The target is a nucleic acid binding OB-fold protein of the tRNA/helicase type, from Pseudomonadota.

Target sequence, possibly a single domain: MRAGARGAALAFACAIALAGCDYLPFGYTSIKEITEAPARFKGKEIKLKGKAEGATSLLGFRAFLLRDDTGEIMVVTTGELPASGASVALKGTVKSAMIIGGSSVGLRVEETKRLR

Starting antibody Fv, with heavy and light chains each numbered sequentially: VH: DVQLQESGPSLVKPSQTLSLTCSVTGDSISSDSWSWIRKFPGNRLEYMGYVNLKGTTGYNPSLKSRISITRDTSKNQYYLDLNSVTTEDTATYYCANTDLDYWGQGTLVTVSA VL: DIVLTQSPATLSVTPGNSVSLSCRASQSVEVWLHWYQQKSHESPRLLIKYRSTRASGIPSRFRGRGRGTRFRLSINSVETEDFGMYFCQQIHNDLYTFGGGTKLEIK

Predicted complex (target, then binder):
């Protein structure tokens, strides 16, 4: 977005109207981009950032909920579980168990590397 | 399309073993974790347990001495065995995926002499 | 272990009106609470994940909120298709538990 308010906002506030757009600086993917079109990310390693919102042992895995301005998603990890409220940046791959009626079931990110 | 279907007896006598099968079509069971849940008369739901991607199981402690969940990846099926049933085990039994966001249709099992 | 208490047990409503259903946990489940709908002769259907995230395909009239021990499900402008049972579920630890349910019925 460029002209008028949209053009000025594009420089630093791209999350206002288009939330989770591909042009986010530093190569981070918004959670909404993943949840709205998970098949787009199949086979790709992505970067996420946000705040951790608790931790659980889920069916024999370690997991936490990661929240950014656009949404939240489960992250499964073999690494250290972050403290609740901690800022987290990570690399991971998008996984789902199955696709039913165009919707992903079991949608999660499997962390491959903790960045912060 | 992925589908889950429960099968097994609808009537089991007290003290016997209740054995159910969940057949999964449209995807491999080795790609997810799978659960058994039951609904009692009066609408109370109870999570029974799971088998995960690695074949590791976890069970509700109230059932731990009586329950076994197994899988056969070559048949794309997973199973519930519940030993030493009583009339209090009468329920509709459901298979479901890990997030419990997709469930089979359920099968009513009555435990009666 | 973690007991979820739902109230009311039954809620009668005229279509078009809004309702709010309560779920209280005996100890904190943080954000790890889901809501399910089950209509007569159907399997449970996931409505809300993680206290407030709508599952795919769920209408925006369904909204969840809460954290810790107190959670609510709101249904704005109830439609005739919304009548049935509603359950909360916690997934804080491997021992998942369900609430006793709230029946939503036509007034």
């Amino acid at each position: 977005m460029r002209a008028g308010a949209r053009g000025a906002a594009l420089a630093f506030a791209c999350a206002i109207a288009l939330a989770g757009c591909d042009y986010l600086p530093f190569g981070y993917t918004s959670i909404k981009e993943i949840t709205e079109a998970p098949a787009r990310f199949k086979g790709k390693e992505i970067k996420l950032k946000g705040k951790a919102e608790g931790a659980t042992s889920l069916l024999g895995f370690r997991a936490f909920l990661l929240r950014d301005d656009t949404g939240e998603i489960m992250v499964v990890t073999t690494g250290e579980l972050p403290a609740s409220g901690a800022s987290v940046a990570l690399k991971g791959t998008v996984k789902s168990a199955m696709i039913i009626g165009g919707s992903s079931v079991g949608l999660r990110v499997e962390e491959t590397k903790r960045l912060r | 399309d992925v589908q889950l279907q429960e099968s097994g007896p609808s009537l089991v006598k007290p003290s016997q073993t209740l054995s159910l099968t969940c057949s999964v079509t449209g995807d491999s069971i080795s790609s997810d974790s799978w659960s058994w849940i039951r609904k009692f008369p009066g609408n109370r739901l109870e999570y029974m347990g799971y088998v995960n991607l690695k074949g590791t199981t976890g069970y509700n402690p109230s059932l731990k001495s009586r329950i076994s969940i197994t899988r056969d990846t070559s048949k794309n099926q997973y199973y519930l065995d519940l030993n030493s049933v009583t009339t209090e085990d009468t329920a509709t039994y459901y298979c479901a995926n890990t997030d419990l966001d997709y469930w089979g249709q359920g099968t009513l099992v009555t435990v009666s002499a | 272990d973690i007991v979820l208490t739902q109230s009311p047990a039954t809620l009668s409503v005229t279509p078009g009106n809004s309702v709010s259903l309560s779920c209280r946990a005996s100890q904190s489940v943080e954000v790890w609470l889901h809501w399910y709908q089950q209509k007569s002769h159907e399997s449970p259907r996931l409505l809300i994940k993680y206290r407030s995230t709508r599952a795919s395909g769920i209408p925006s009239r369904f909204r969840g909120r809460g954290r810790g021990t107190r959670f609510r499900l709101s249904i704005n402008s109830v439609e005739t298709e919304d009548f049935g049972m509603y359950f909360c579920q916690q997934i804080h630890n491997d021992l998942y538990t369900f609430g006793g349910g709230t029946k939503l019925e036509i007034k």

Every structure and every effect on binding described here is a computer prediction, and none has been measured.

What happens when heavy p.Asn97Arg puts a long, positive side chain into CDR-H3? The mutant ranks lower than the starting design, which remains the incumbent. Heavy Asn97 rests against target Val105, whereas with arginine the complex cannot be modelled reliably, so there are no new contacts to read. A reasonable inference is that a bulky, charged group is hard to accommodate beside a hydrophobic valine.

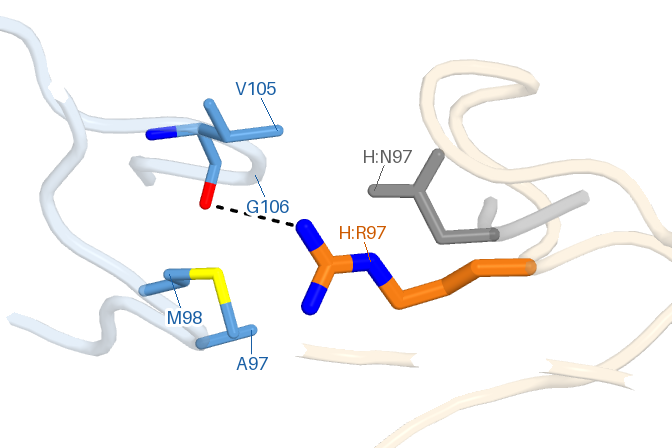
Heavy p.Asn97Arg, with the old side chain in gray, the new one in orange, and target Ala97, Met98, Val105 and Gly106 in blue. These views use one predicted model apiece and draw its polar contacts as dashes; only those that persist from model to model count as bonds in the text.

How much does one hydroxyl group matter, as in heavy p.Tyr50Phe in CDR-H2? This mutant also ranks below the incumbent. Heavy Tyr50 lies against target Leu59 and hydrogen bonds to the backbone of target Gly60. Phenylalanine keeps the ring but has no side-chain group to make that bond, and the mutant's placement on the target is uncertain. The hydroxyl probably helps locate the antibody on this loop.

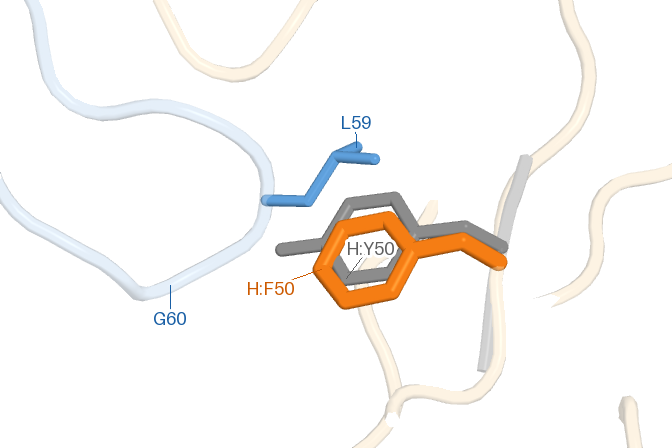
Heavy p.Tyr50Phe, shown with target Leu59 and Gly60.

What about trading an acid for a hydrocarbon in CDR-H3, with heavy p.Asp101Leu? The result is a lower rank. Heavy Asp101 touches target Val105, which might seem a natural partner for leucine, yet no dependable binding mode emerges for the mutant. The old contact does not explain this. Perhaps the aspartate supports the shape of its own loop or serves the nearby target backbone.

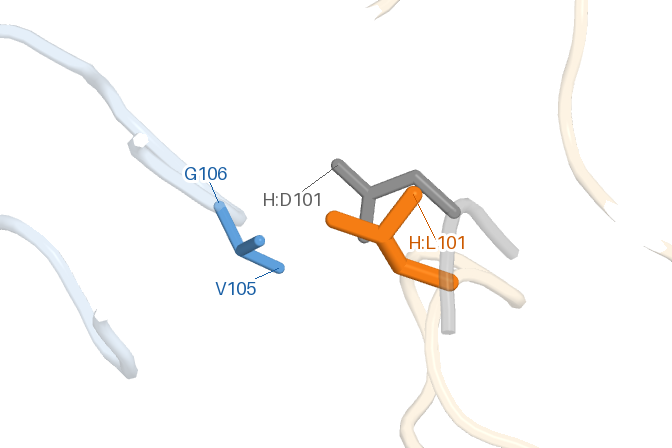
Heavy p.Asp101Leu beside target Val105 and Gly106.

How does CDR-L3 respond to an aromatic ring, introduced by light p.Asn93Tyr? The mutant ranks lower, and the incumbent stays. Light Asn93 only grazes target Thr56 and Ser57, and the tyrosine version yields no trustworthy arrangement of the complex. The ring may crowd the target strand or disturb the loop, but such faint original contacts cannot settle the cause.

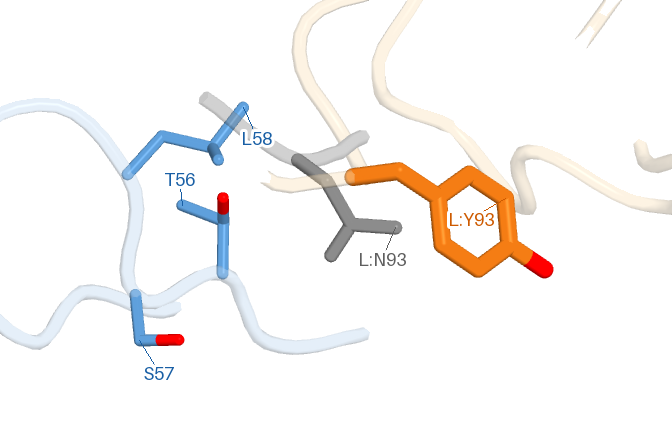
Light p.Asn93Tyr with target Thr56, Ser57 and Leu58.

Are two positive residues interchangeable, as light p.Arg51Lys asks of CDR-L2? Lysine ranks lower than arginine. Light Arg51 forms salt bridges with target Glu53 and Glu72, despite lying near the like charge of target Arg67. With lysine, the model is unsure how the partners meet. Charge alone appears insufficient: arginine's broad guanidinium group can share hydrogen bonds between carboxylates in a way that lysine's shorter reach and compact tip may not reproduce.

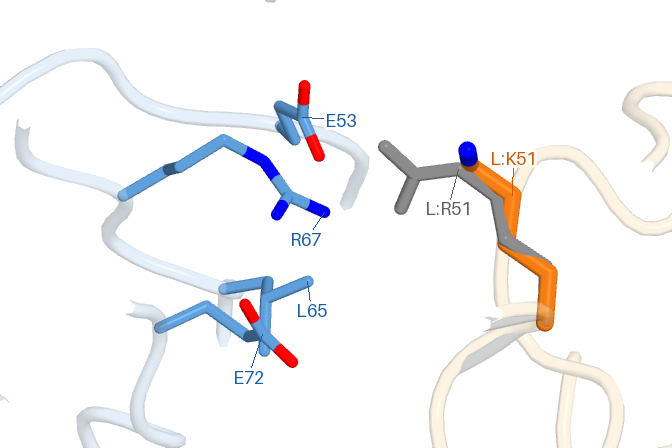
Light p.Arg51Lys among target Glu53, Leu65, Arg67 and Glu72.

What follows from removing a CDR-H3 side chain altogether, with heavy p.Thr98Gly? This mutant ranks higher and becomes the incumbent. Heavy Thr98 sits against target Leu59, while glycine hardly reaches it, so the gain does not come from added contact here. Glycine permits backbone angles that a branched threonine resists, and it may let the short loop relax or leave more room for the target's leucine.

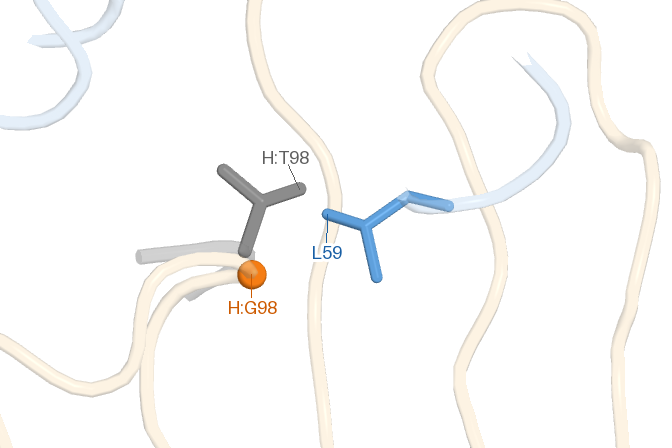
Heavy p.Thr98Gly next to target Leu59.

With that glycine carried forward, what does light p.Leu95Gln do in CDR-L3? The mutant ranks far higher and takes over as the incumbent. Neither leucine nor glutamine at this position keeps a lasting contact with the target, but the neighbours change. Light His92 gains a hydrogen bond and close contact with target Thr56, and the backbone of light Asn93 now bonds to that same threonine.

There are losses too: light Glu30 and Trp32 give up hydrogen bonds to the backbone of target Ala55, and light Tyr50 parts from target Glu72. The effect therefore looks indirect, with the polar glutamine plausibly favoring a CDR-L3 shape that sits better along the target strand.

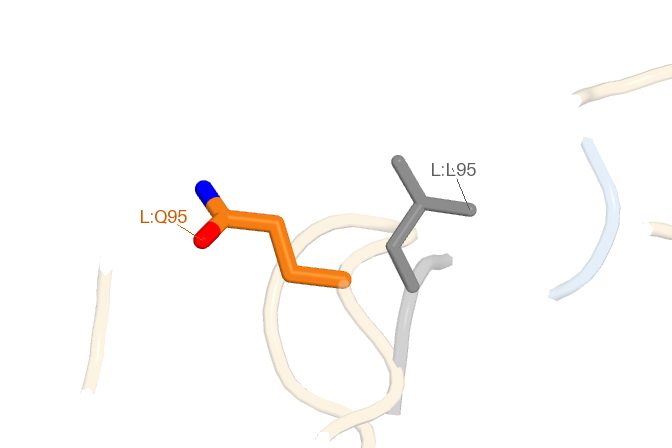
Light p.Leu95Gln, with no target residue close enough to be drawn.

Does ring size matter at the end of CDR-H3, where heavy p.Tyr102Trp enlarges it? The mutant ranks about level with the incumbent and is not kept. Heavy Tyr102 leans on target Met98 and Ile100, whereas tryptophan touches only the isoleucine. Either aromatic seems an adequate cover for this hydrophobic patch, and the extra bulk brings no evident benefit.

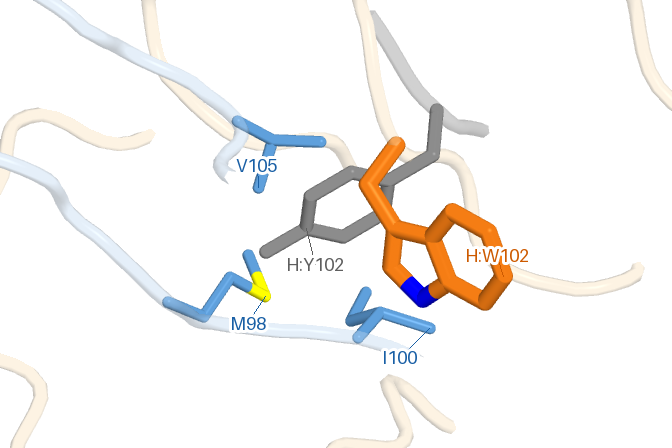
Heavy p.Tyr102Trp with target Met98, Ile100 and Val105.

What comes of replacing the acid in CDR-L3, through light p.Asp94Leu? The mutant ranks far lower. In the incumbent, light Asp94 pairs backbone to backbone with target Ser57, makes a further hydrogen bond to that serine, and bonds to the backbone of target Leu59 and Gly60. It also nestles against target Ser57, Leu58 and Leu59. Leucine holds on to none of this.

The damage spreads, as light Ile91 leaves target Leu58 and light His92 loses its hold on target Thr56. Light Trp32 and Tyr50 gain contact with target Met74, and light Trp32 bonds to the backbone of target Ala55, without making up the difference. The likely lesson is that a leucine-rich target loop still exposes polar backbone, which a carboxylate can satisfy and a hydrocarbon cannot.

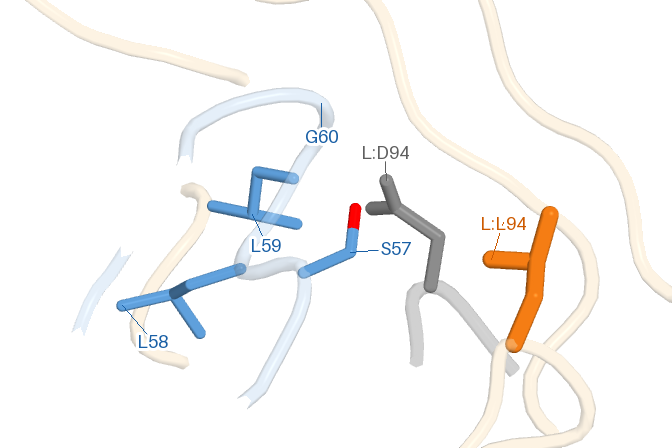
Light p.Asp94Leu alongside target Ser57, Leu58, Leu59 and Gly60.

Back in CDR-L2, how does a neutral aromatic fare with light p.Arg51Tyr? It ranks below the incumbent. The salt bridges from light Arg51 to target Glu53 and Glu72 disappear, and tyrosine merely brushes target Arg67. Light Asp94 also loses its packing against target Leu59. Relief from the neighbouring positive charge apparently does not repay the lost ion pairs. Together with the lysine mutant, this suggests that both arginine's charge and its shape count.

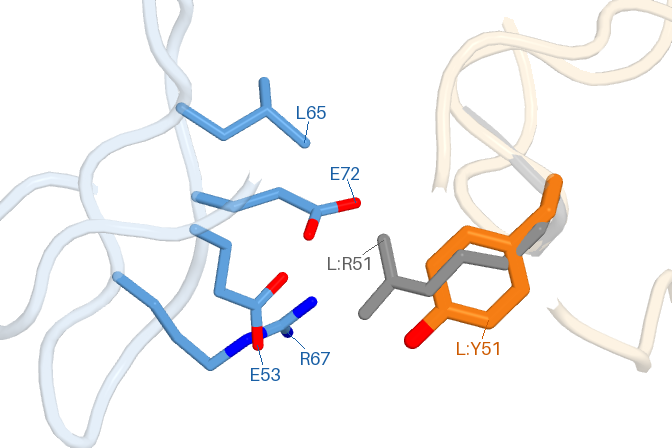
Light p.Arg51Tyr amid target Glu53, Leu65, Arg67 and Glu72.

What does a larger hydrophobic residue do in CDR-L1, as with light p.Val31Phe? The mutant ranks lower and is set aside. Light Val31 contacts target Leu65, and phenylalanine keeps that contact while extending to target Glu53 and Gly54. Light Trp32 and Tyr50 also pick up target Met74.

However, light Arg51 loses its salt bridges to target Glu53 and Glu72, and light framework Arg67 loses its own to target Glu53. The ring seems to intrude on the charged cluster, buying extra surface at the expense of more valuable pairings.

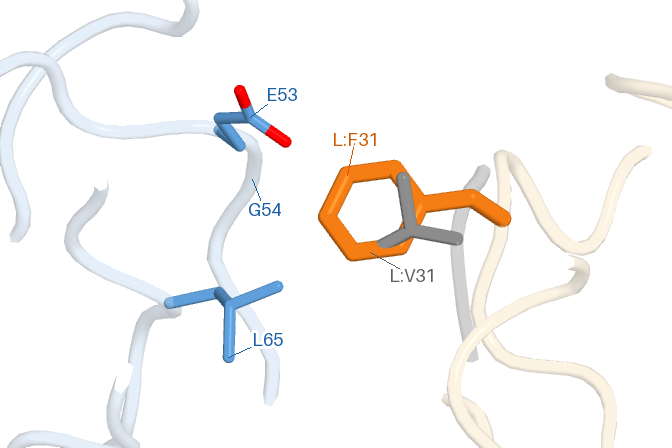
Light p.Val31Phe against target Glu53, Gly54 and Leu65.

And what of aspartate to leucine at another CDR-H3 position, heavy p.Asp99Leu? This one ranks higher, giving a new incumbent. Heavy Asp99 bonded to the backbone of target Gly106 in the starting design, but by this stage it only skims that glycine and target Leu59. Leucine settles among target Leu58, Leu59, Met74 and Gly106, a largely nonpolar pocket that should suit it better than a charge.

CDR-H1 engages further as well: heavy Asp27 forms a salt bridge with target Lys42, heavy Asp32 forms one with target Arg108, and the backbone of heavy Ser31 bonds to that arginine. Light Trp32 lets go of target Gly54, and light Asp94 loses packing with target Leu59. Compare light Asp94, where the same exchange removes a well-connected carboxylate; here it replaces one with little apparent work to do.

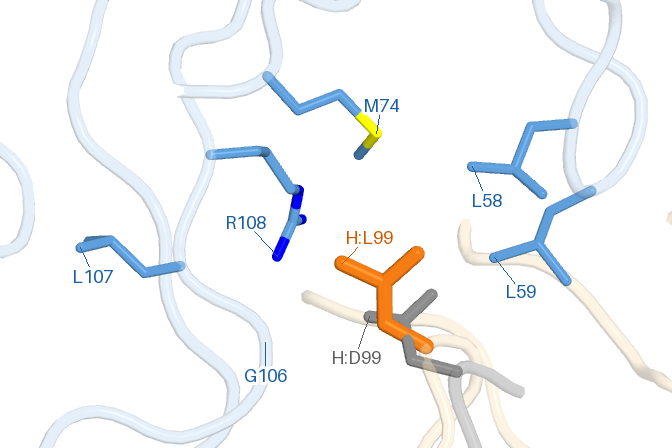
Heavy p.Asp99Leu with target Leu58, Leu59, Met74, Gly106, Leu107 and Arg108.

Does the choice of positive residue matter in CDR-H2, at heavy p.Lys54Arg? The rank is essentially unchanged, so lysine stays. Both side chains lie against target Phe61, and neither forms a salt bridge with the target. Unlike light position 51, this site seems to need only a long side chain beside the ring, which either can supply.

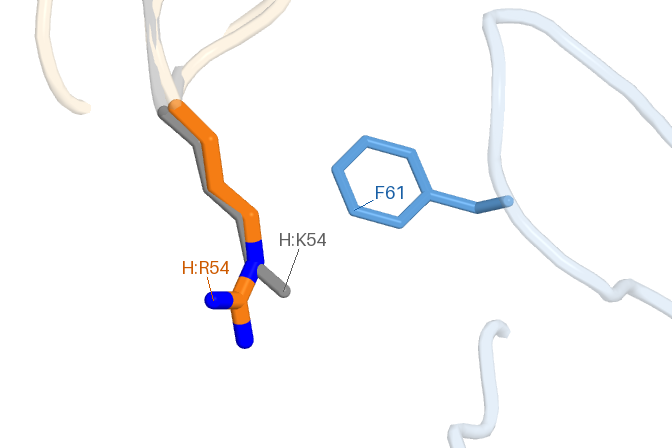
Heavy p.Lys54Arg beside target Phe61.

What is the effect of dropping a hydroxyl from CDR-H1, by heavy p.Ser33Ala? The mutant and the incumbent rank about equally, and the serine is retained. Heavy Ser33 is at the fringe of target Leu59 and Phe61, while alanine makes firmer contact with the leucine. No hydrogen bond to the target is sacrificed, in contrast to heavy Tyr50, and the added packing is presumably too modest to register.

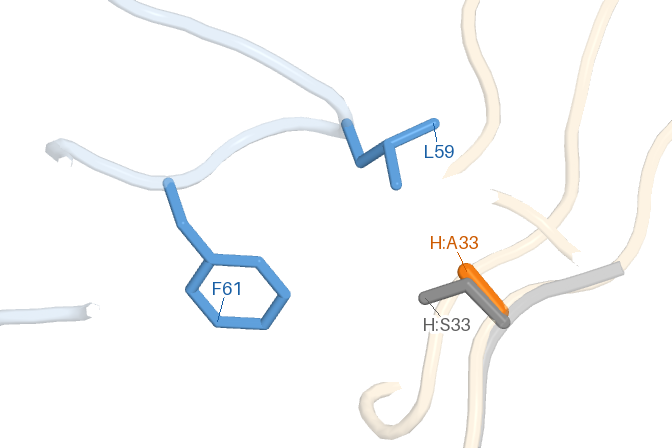
Heavy p.Ser33Ala near target Leu59 and Phe61.

Does it matter where a side chain branches, as with heavy p.Leu53Ile in CDR-H2? The ranking barely moves, and the incumbent stands. Leucine and isoleucine both rest on target Phe61. Elsewhere, light Trp32 regains target Gly54, while light Glu30 loses a bond to the backbone of target Ala55 that had re-formed in the incumbent. The target's ring appears to accept either aliphatic shape.

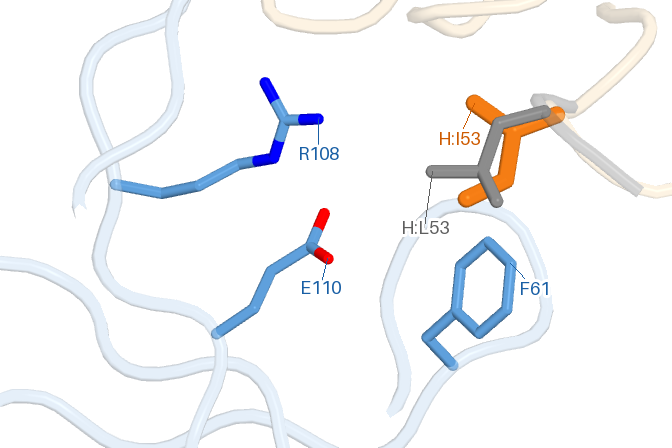
Heavy p.Leu53Ile with target Phe61, Arg108 and Glu110.

The best design overall carries heavy p.Thr98Gly, heavy p.Asp99Leu and light p.Leu95Gln. It ranks far higher than the starting design, and its interface is predicted with confidence.

Its sequence is: VH: DVQLQESGPSLVKPSQTLSLTCSVTGDSISSDSWSWIRKFPGNRLEYMGYVNLKGTTGYNPSLKSRISITRDTSKNQYYLDLNSVTTEDTATYYCANGLLDYWGQGTLVTVSA VL: DIVLTQSPATLSVTPGNSVSLSCRASQSVEVWLHWYQQKSHESPRLLIKYRSTRASGIPSRFRGRGRGTRFRLSINSVETEDFGMYFCQQIHNDQYTFGGGTKLEIK

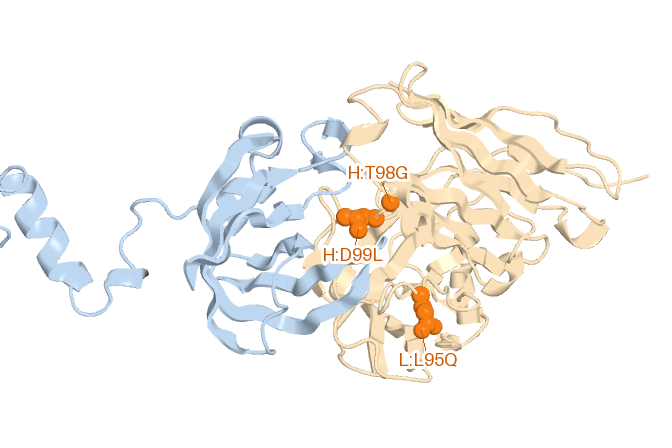
The whole final complex, with the target in pale blue, the binder in pale orange, and the side chains that differ from the start as orange spheres.

So what does this target want from a binder? Along the target stretch from Thr56 to Gly60, the predictions favor precise hydrogen bonding from light His92, Asn93, Asp94 and Tyr96 and heavy Tyr50 and Asn52. Light Asp94 needs its polar side chain and heavy Tyr50 its hydroxyl, while glutamine at light 95 seems to support the arrangement indirectly. For the pocket lined by target Leu58, Leu59 and Met74, they favor leucine at heavy 99, with glycine just before it. Near target Glu53 and Glu72, they favor arginine at light 51 and a compact valine at light 31.

The rest of the modelled interface has light Trp32 and Tyr50 covering target Leu65, heavy Trp34 on target Met98, an aromatic at heavy 102 on target Ile100, and heavy Asp27 and Asp32 meeting target Lys42 and Arg108. Heavy positions 33, 53 and 54, around target Phe61, tolerate the conservative substitutions tried without gaining from them.

The predictions disfavor arginine at heavy 97, leucine at heavy 101, tyrosine at light 93, and any bulk that breaks up the light chain's salt bridges. Above all, they favor adding hydrophobic side chains where a nonpolar pocket is waiting, and leaving polar ones in place where they hold the target's backbone.